The target was thiosulfate sulfurtransferase from a Verrucomicrobiales bacterium: MRYWAIVIVAIFGVIGCEKKQGNNSSVEVVPAAETEAVMVEPRELAHLLKEKPELVVIDIRTPAEFAGGHIKGAVNIDFQREGFAEAIATLNAGVPTVFHCRSGGRSGQAQSLFESLPFTELYHFAAGSNGWSAAGYPINQ

The starting antibody Fv, numbered sequentially along each chain, was: VH: QVQLQQSGPELVKPGASVKMSCKASGYTSTNNYMGWVKQRTGQGLEWIGEILPLLGFKYYNEKFKDKATLTADKSSNTAYMQLSSLTSEDSAVYFCARSKSRTDYSFAYWGQGTTVTVSS VL: DIELTQSPASLSASVGETVTITCRASGNINGQLAWYQQKQGKSPQLLVYKASNLADGVPSRFSGSGSGTQYSLKINSLQPEDFGSYYCQHEFREDPITFGGGTKLEIK

This is the structural model for those sequences.
Amino acid sequence: MRYWAIVIVAIFGVIGCEKKQGNNSSVEVVPAAETEAVMVEPRELAHLLKEKPELVVIDIRTPAEFAGGHIKGAVNIDFQREGFAEAIATLNAGVPTVFHCRSGGRSGQAQSLFESLPFTELYHFAAGSNGWSAAGYPINQ
Amino acid sequence: QVQLQQSGPELVKPGASVKMSCKASGYTSTNNYMGWVKQRTGQGLEWIGEILPLLGFKYYNEKFKDKATLTADKSSNTAYMQLSSLTSEDSAVYFCARSKSRTDYSFAYWGQGTTVTVSS
Amino acid sequence: DIELTQSPASLSASVGETVTITCRASGNINGQLAWYQQKQGKSPQLLVYKASNLADGVPSRFSGSGSGTQYSLKINSLQPEDFGSYYCQHEFREDPITFGGGTKLEIK
């Protein structure tokens, strides 16, 4: 039933580019992956938004960043707030879901959490709101 | 080392359908679009459309949306194009072509072409 | 849709000459333009991508330039193997990819 579990060393406090786990000699117990996220570029995200009106966009930037402009219909869940993991755990995993931040740093750190849940379709938009704007796609607000 | 190998020539009657293939080898990623291009004898190049096998996403030139159907098989690294309701206007060489990455839109790799001849 | 107007449609030149082929886009394509060479009976071969970058193995006598809506392919000191057809091509975000009408370069 399962594709194999990924042992992921969670590294907080590192800001910047998306970081995939290297299998380092960590002793920390990492949750088994339920779903692997498929990485999408801005063009593919635009395609998903058009073809899947039920797609849920999770924007994990700060509320201030979100208010400054976001993908139409996105739901803001701040990666840095208390209860972030619990908030993500309450999402409806039965709907197609894409998560992103500004440029992939925070969303890369959050990827293992999303992948630990039984999403039927899970996408990581690593280029983030920066990549979306740079590609010329519309933002709300 | 990247090679695109297309299926052989097709001689078909008007009204028939034909399905051709393009198998990629020499690198491993199906995370990249496969494009299809038509060329009638002595004519220029026309983009038909492209498919991203990873996600099954398809993009068509409006001119061909009712003529061509693009599919792909990720496990065999093979893309397919079916042409339906063939007429003499569909007699052409059909190329598959692929860029080096999803962020490059230029076709660095080309198949050898599949010749379709529609005759009564 | 972005249309590409390629000129001239045909061109005769001698070995050793320098020629320039132009491609005009109906809208700004932000340097997202490629050039191809096609010899009769063969597949196209990429010469230039992103307006000015030479593809692997392409001789330095080829060069691309341009921005916005105006682009050029220059061939310095023509060689016998340079005769054939040349096409420009764009991909600009959700627009259909289109090719220019082609330029046939013939020996004088």

Every structure and binding effect described here was computed rather than measured.

The first mutant changed heavy leucine 52 to lysine and light glutamate 94 to leucine. These residues had rested against target Glu44 and Tyr137, respectively. It underperformed the starting template by a wide margin in silico, yielding no reliable complex. Burying a charged lysine may have been costly even near a glutamate, but the two changes could not be separated.

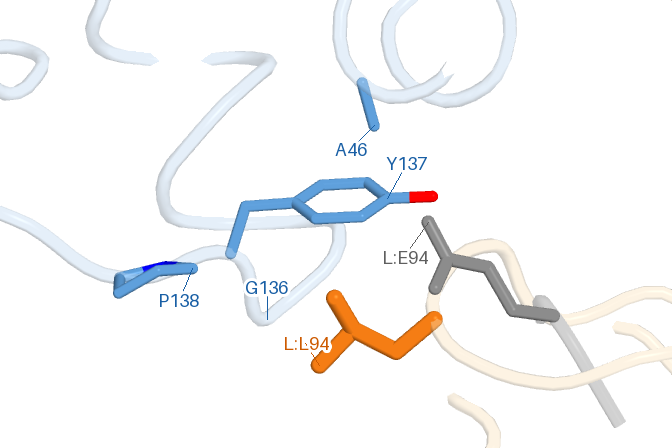
Light glutamate 94 to leucine with target Ala46, Gly136, Tyr137 and Pro138, showing the old side chain in gray, the new in orange and the target in blue. The close-ups each come from a single predicted structure, whose polar contacts are dashed; the discussion ignores those that don't recur across predictions.

Next came heavy leucine 54 to isoleucine and heavy phenylalanine 57 to leucine, both in CDR-H2. Leu54 had touched target Val38, while Phe57 lay across Glu44, His47 and Leu48 of a target helix. This mutant underperformed in silico. Ile54 kept its contact, but Leu57 no longer reached Leu48, suggesting that the smaller side chain covered the helix less well.

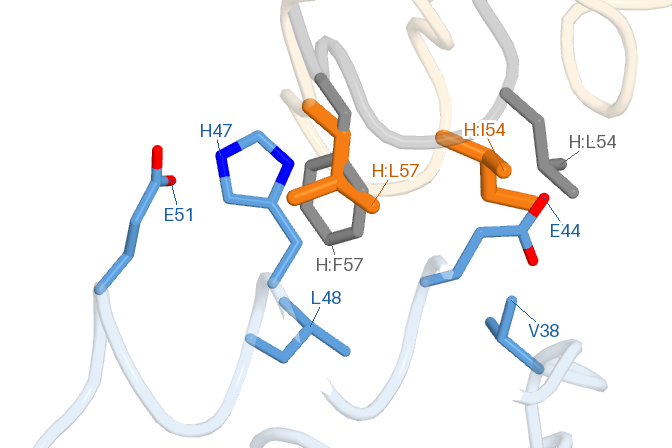
Heavy phenylalanine 57 to leucine and leucine 54 to isoleucine, with target Val38, Glu44, His47 and Leu48.

Heavy leucine 55 to phenylalanine was then paired with heavy phenylalanine 57 to alanine. Leu55 had contacted target Val38 and Glu44, beside the helix patch under Phe57. In silico, the pair underperformed severely, and no binding mode could be trusted. A ring at 55 probably could not replace the one removed from 57.

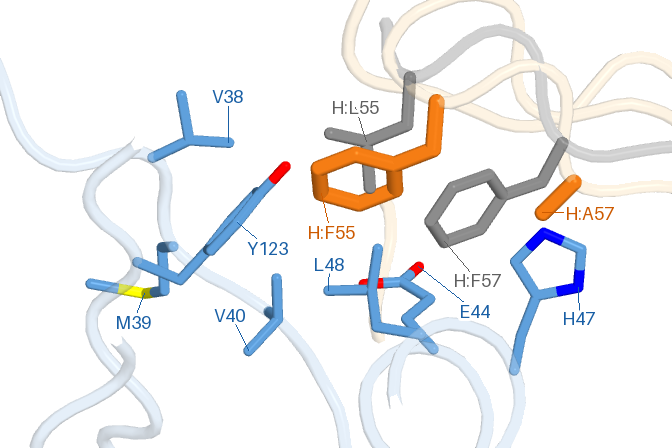
Heavy leucine 55 to phenylalanine and phenylalanine 57 to alanine, with target Val38, Glu44, His47 and Leu48.

Another mutant changed heavy tyrosine 59 to arginine and heavy threonine 103 to valine. Tyr59 had packed against target Arg43 and His47, hydrogen bonding to the latter, and Thr103 had touched target Glu41. The template outperformed this mutant in silico. Val103 retained its contact, but Arg59 lost the tyrosine's interactions and brought a positive charge near Arg43. Repulsion likely outweighed the contacts gained elsewhere.

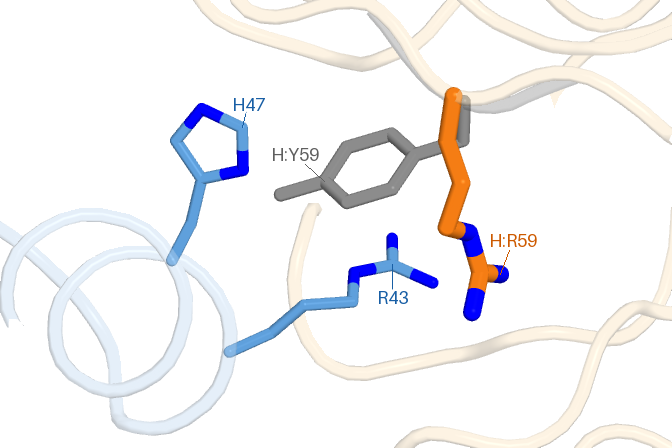
Heavy tyrosine 59 to arginine, with target Arg43 and His47.

Light asparagine 30 to lysine altered a CDR-L1 residue with no persistent target contact. The mutant roughly matched the template in silico and was not retained. The lysine also stayed clear of the target, which plausibly explained the indifference.

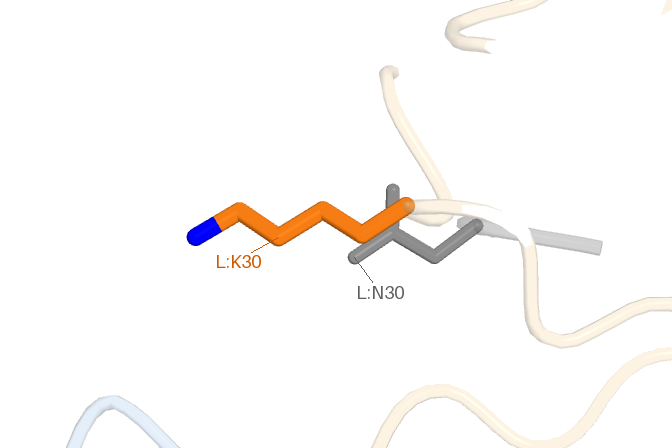
Light asparagine 30 to lysine, with no target residue near enough to draw.

Heavy phenylalanine 57 to leucine returned alongside heavy tyrosine 59 to methionine. Together, the two rings had covered target Arg43, Glu44, His47 and Leu48. The mutant fell far short in silico, giving no dependable complex. Both replacements were hydrophobic, so the result suggested that this helix needed broad aromatic faces as well as nonpolar character.

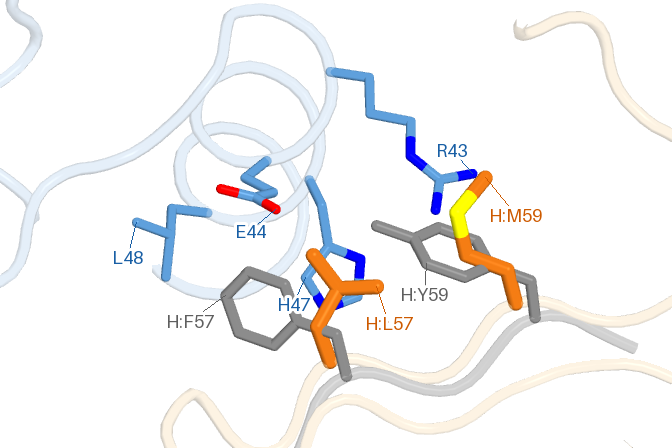
Heavy phenylalanine 57 to leucine and tyrosine 59 to methionine, with target Arg43, Glu44, His47 and Leu48.

In CDR-L3, light arginine 93 to aspartate was combined with light glutamate 94 to aspartate. Arg93 had grazed target Ala135, and Glu94 had leaned on target Tyr137. This mutant underperformed greatly in silico and could not be placed with confidence. Reversing the charge at 93 was the more drastic change and perhaps the more damaging.

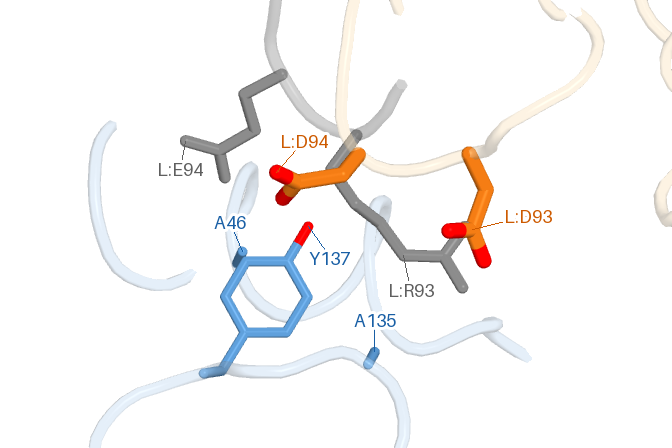
Light arginine 93 and glutamate 94 each changed to aspartate, with target Ala46, Ala135 and Tyr137.

The next mutant carried heavy leucine 52 to proline and heavy tyrosine 59 to histidine, replacing contacts with target Glu44 and with Arg43 and His47, respectively. It underperformed heavily in silico, again without a credible complex. Proline may have distorted CDR-H2, while histidine offered a smaller, more polar ring.

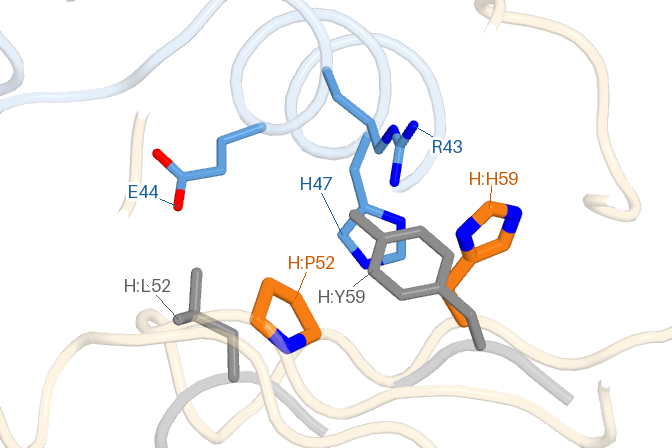
Heavy tyrosine 59 to histidine and leucine 52 to proline, with target Arg43, Glu44 and His47.

Heavy lysine 100 to leucine changed a CDR-H3 residue that made no lasting contact with the target. The mutant outperformed the template in silico and replaced it. Leu100 made no steady contact either, but other heavy-chain residues adjusted: Tyr105 packed against target Arg43, Tyr33 packed against Glu44, and Arg102 shifted its packing from Glu44 to Glu41. The benefit was presumably indirect, perhaps through the shape of the loop.

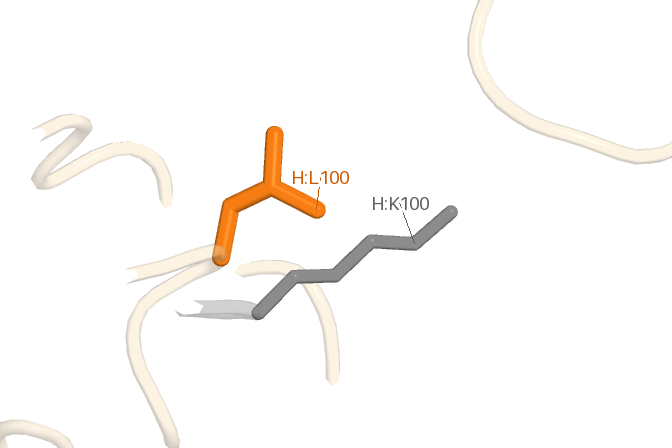
Heavy lysine 100 to leucine, with the old binder overlaid on the new pose and no target residue near enough to draw.

On this template, heavy tyrosine 33 to asparagine was tested with heavy phenylalanine 57 to glutamate. Tyr33 had packed against target Arg43 and Glu44 and hydrogen bonded to Glu44, while Phe57 covered the adjoining helix surface. Marked underperformance followed in silico, with no convincing binding mode. Both rings were gone, and a carboxylate probably suited neither acidic Glu44 nor nonpolar Leu48.

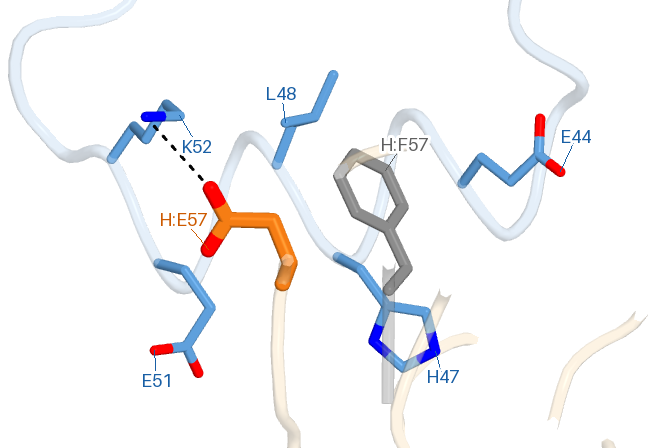
Heavy phenylalanine 57 to glutamate, with target Glu44, His47 and Leu48.

Light glutamate 94 to leucine was revisited with light isoleucine 97 to histidine. The old residues only brushed target Tyr137 and Arg43, respectively. Outperforming the template in silico, this mutant took its place. Leu94 settled against target Ala46 and His47, whereas His97 still hardly met Arg43. The added packing was a plausible cause, though neither change was isolated. The result also cast suspicion on heavy Lys52 in the first mutant.

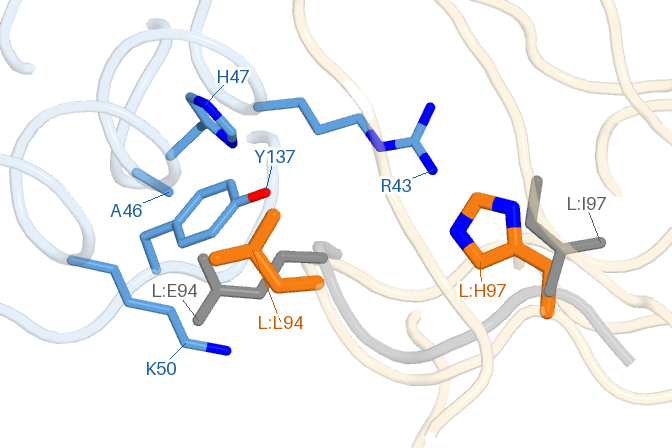
Light glutamate 94 to leucine and isoleucine 97 to histidine, with target Arg43, Ala46, His47 and Tyr137.

Heavy tyrosine 33 to glutamate and heavy tyrosine 105 to aspartate came next. Both rings had lain against target Arg43, and Tyr33 also hydrogen bonded to target Glu44. In silico, the mutant underperformed by a large margin. Each acid formed a salt bridge with Arg43, but the hydrogen bond to Glu44 disappeared. Heavy Glu50 already paired with Arg43, so the extra acids may have crowded negative charge near Glu44 while sacrificing aromatic packing.

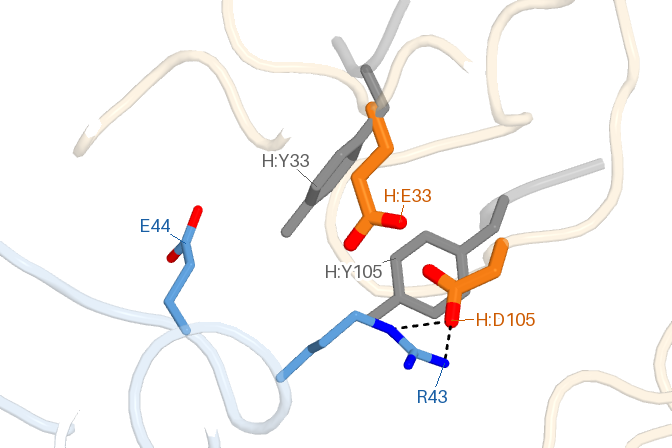
Heavy tyrosine 33 to glutamate and tyrosine 105 to aspartate, with target Arg43 and Glu44.

Heavy leucine 52 to isoleucine was joined by light leucine 94 to aspartate. The former leucine had touched target Glu44, the latter Ala46 and His47. This mutant outperformed the template in silico and was carried forward. Ile52 only skimmed Glu44, but Asp94 formed a salt bridge with target Lys50, packed against Tyr137, and made two kinds of hydrogen bond to it, one involving backbone. This network likely helped, although Ile52 may have contributed. Aspartate had fared poorly here beside Asp93, hinting that it depended on light Arg93 or the intervening changes.

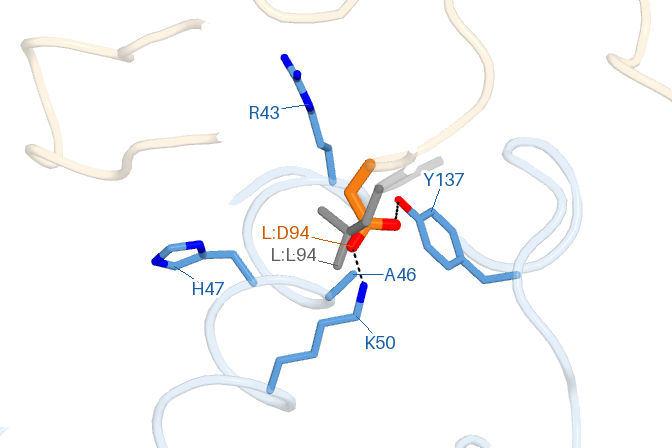
Light leucine 94 to aspartate, with target Ala46, His47, Lys50 and Tyr137.

Heavy threonine 103 to isoleucine was then combined with light arginine 93 to tyrosine. Thr103 had contacted target Glu41, while Arg93 hydrogen bonded to the backbone of target Gly136 and packed against Gly136 and Tyr137. The mutant underperformed sharply in silico. Ile103 still touched Glu41, but Tyr93 moved to target Ala135 and made a backbone hydrogen bond with Arg43. Light Asp94 lost its salt bridge and hydrogen bonds, suggesting that Arg93 had helped position it.

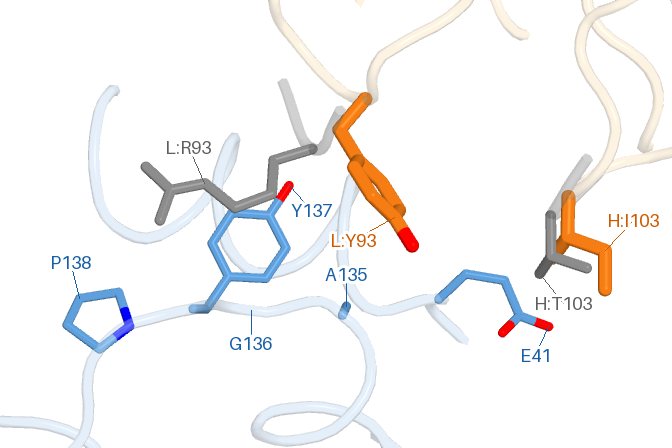
Light arginine 93 to tyrosine and heavy threonine 103 to isoleucine, with target Glu41, Ala135, Gly136 and Tyr137.

The best design therefore carried heavy Ile52 and Leu100 with light Asp94 and His97. It far outperformed the starting antibody in silico, with a confidently modelled interface.

Its sequence was: VH: QVQLQQSGPELVKPGASVKMSCKASGYTSTNNYMGWVKQRTGQGLEWIGEIIPLLGFKYYNEKFKDKATLTADKSSNTAYMQLSSLTSEDSAVYFCARSLSRTDYSFAYWGQGTTVTVSS VL: DIELTQSPASLSASVGETVTITCRASGNINGQLAWYQQKQGKSPQLLVYKASNLADGVPSRFSGSGSGTQYSLKINSLQPEDFGSYYCQHEFRDDPHTFGGGTKLEIK

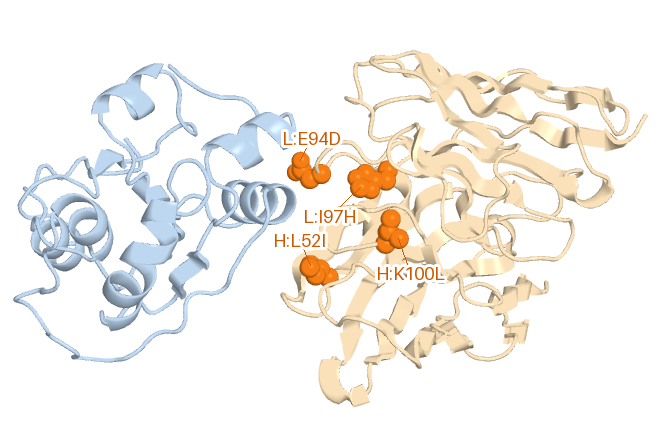
The final complex, with the target in pale blue, the binder in pale orange and the side chains differing from the start as orange spheres.

Overall, the predictions favored aromatic side chains at heavy 33, 57, 59 and 105, covering target Arg43, Glu44, His47 and Leu48. Around these, heavy Glu50 and Arg102 supplied opposite charges for Arg43 and Glu44, heavy Leu55 packed against Glu44, and heavy Thr103 met Glu41. Nonpolar residues were preferred at heavy 52 and 100. In the light chain, the favored pairing was Arg93 against the target's Gly136–Tyr137 loop and a short acid at 94 linking Lys50 and Tyr137. The predictions argued against shrinking the aromatic residues, trading them for charges even when salt bridges resulted, placing lysine or proline at heavy 52, and replacing light Arg93, although each of these was tested only alongside a second change.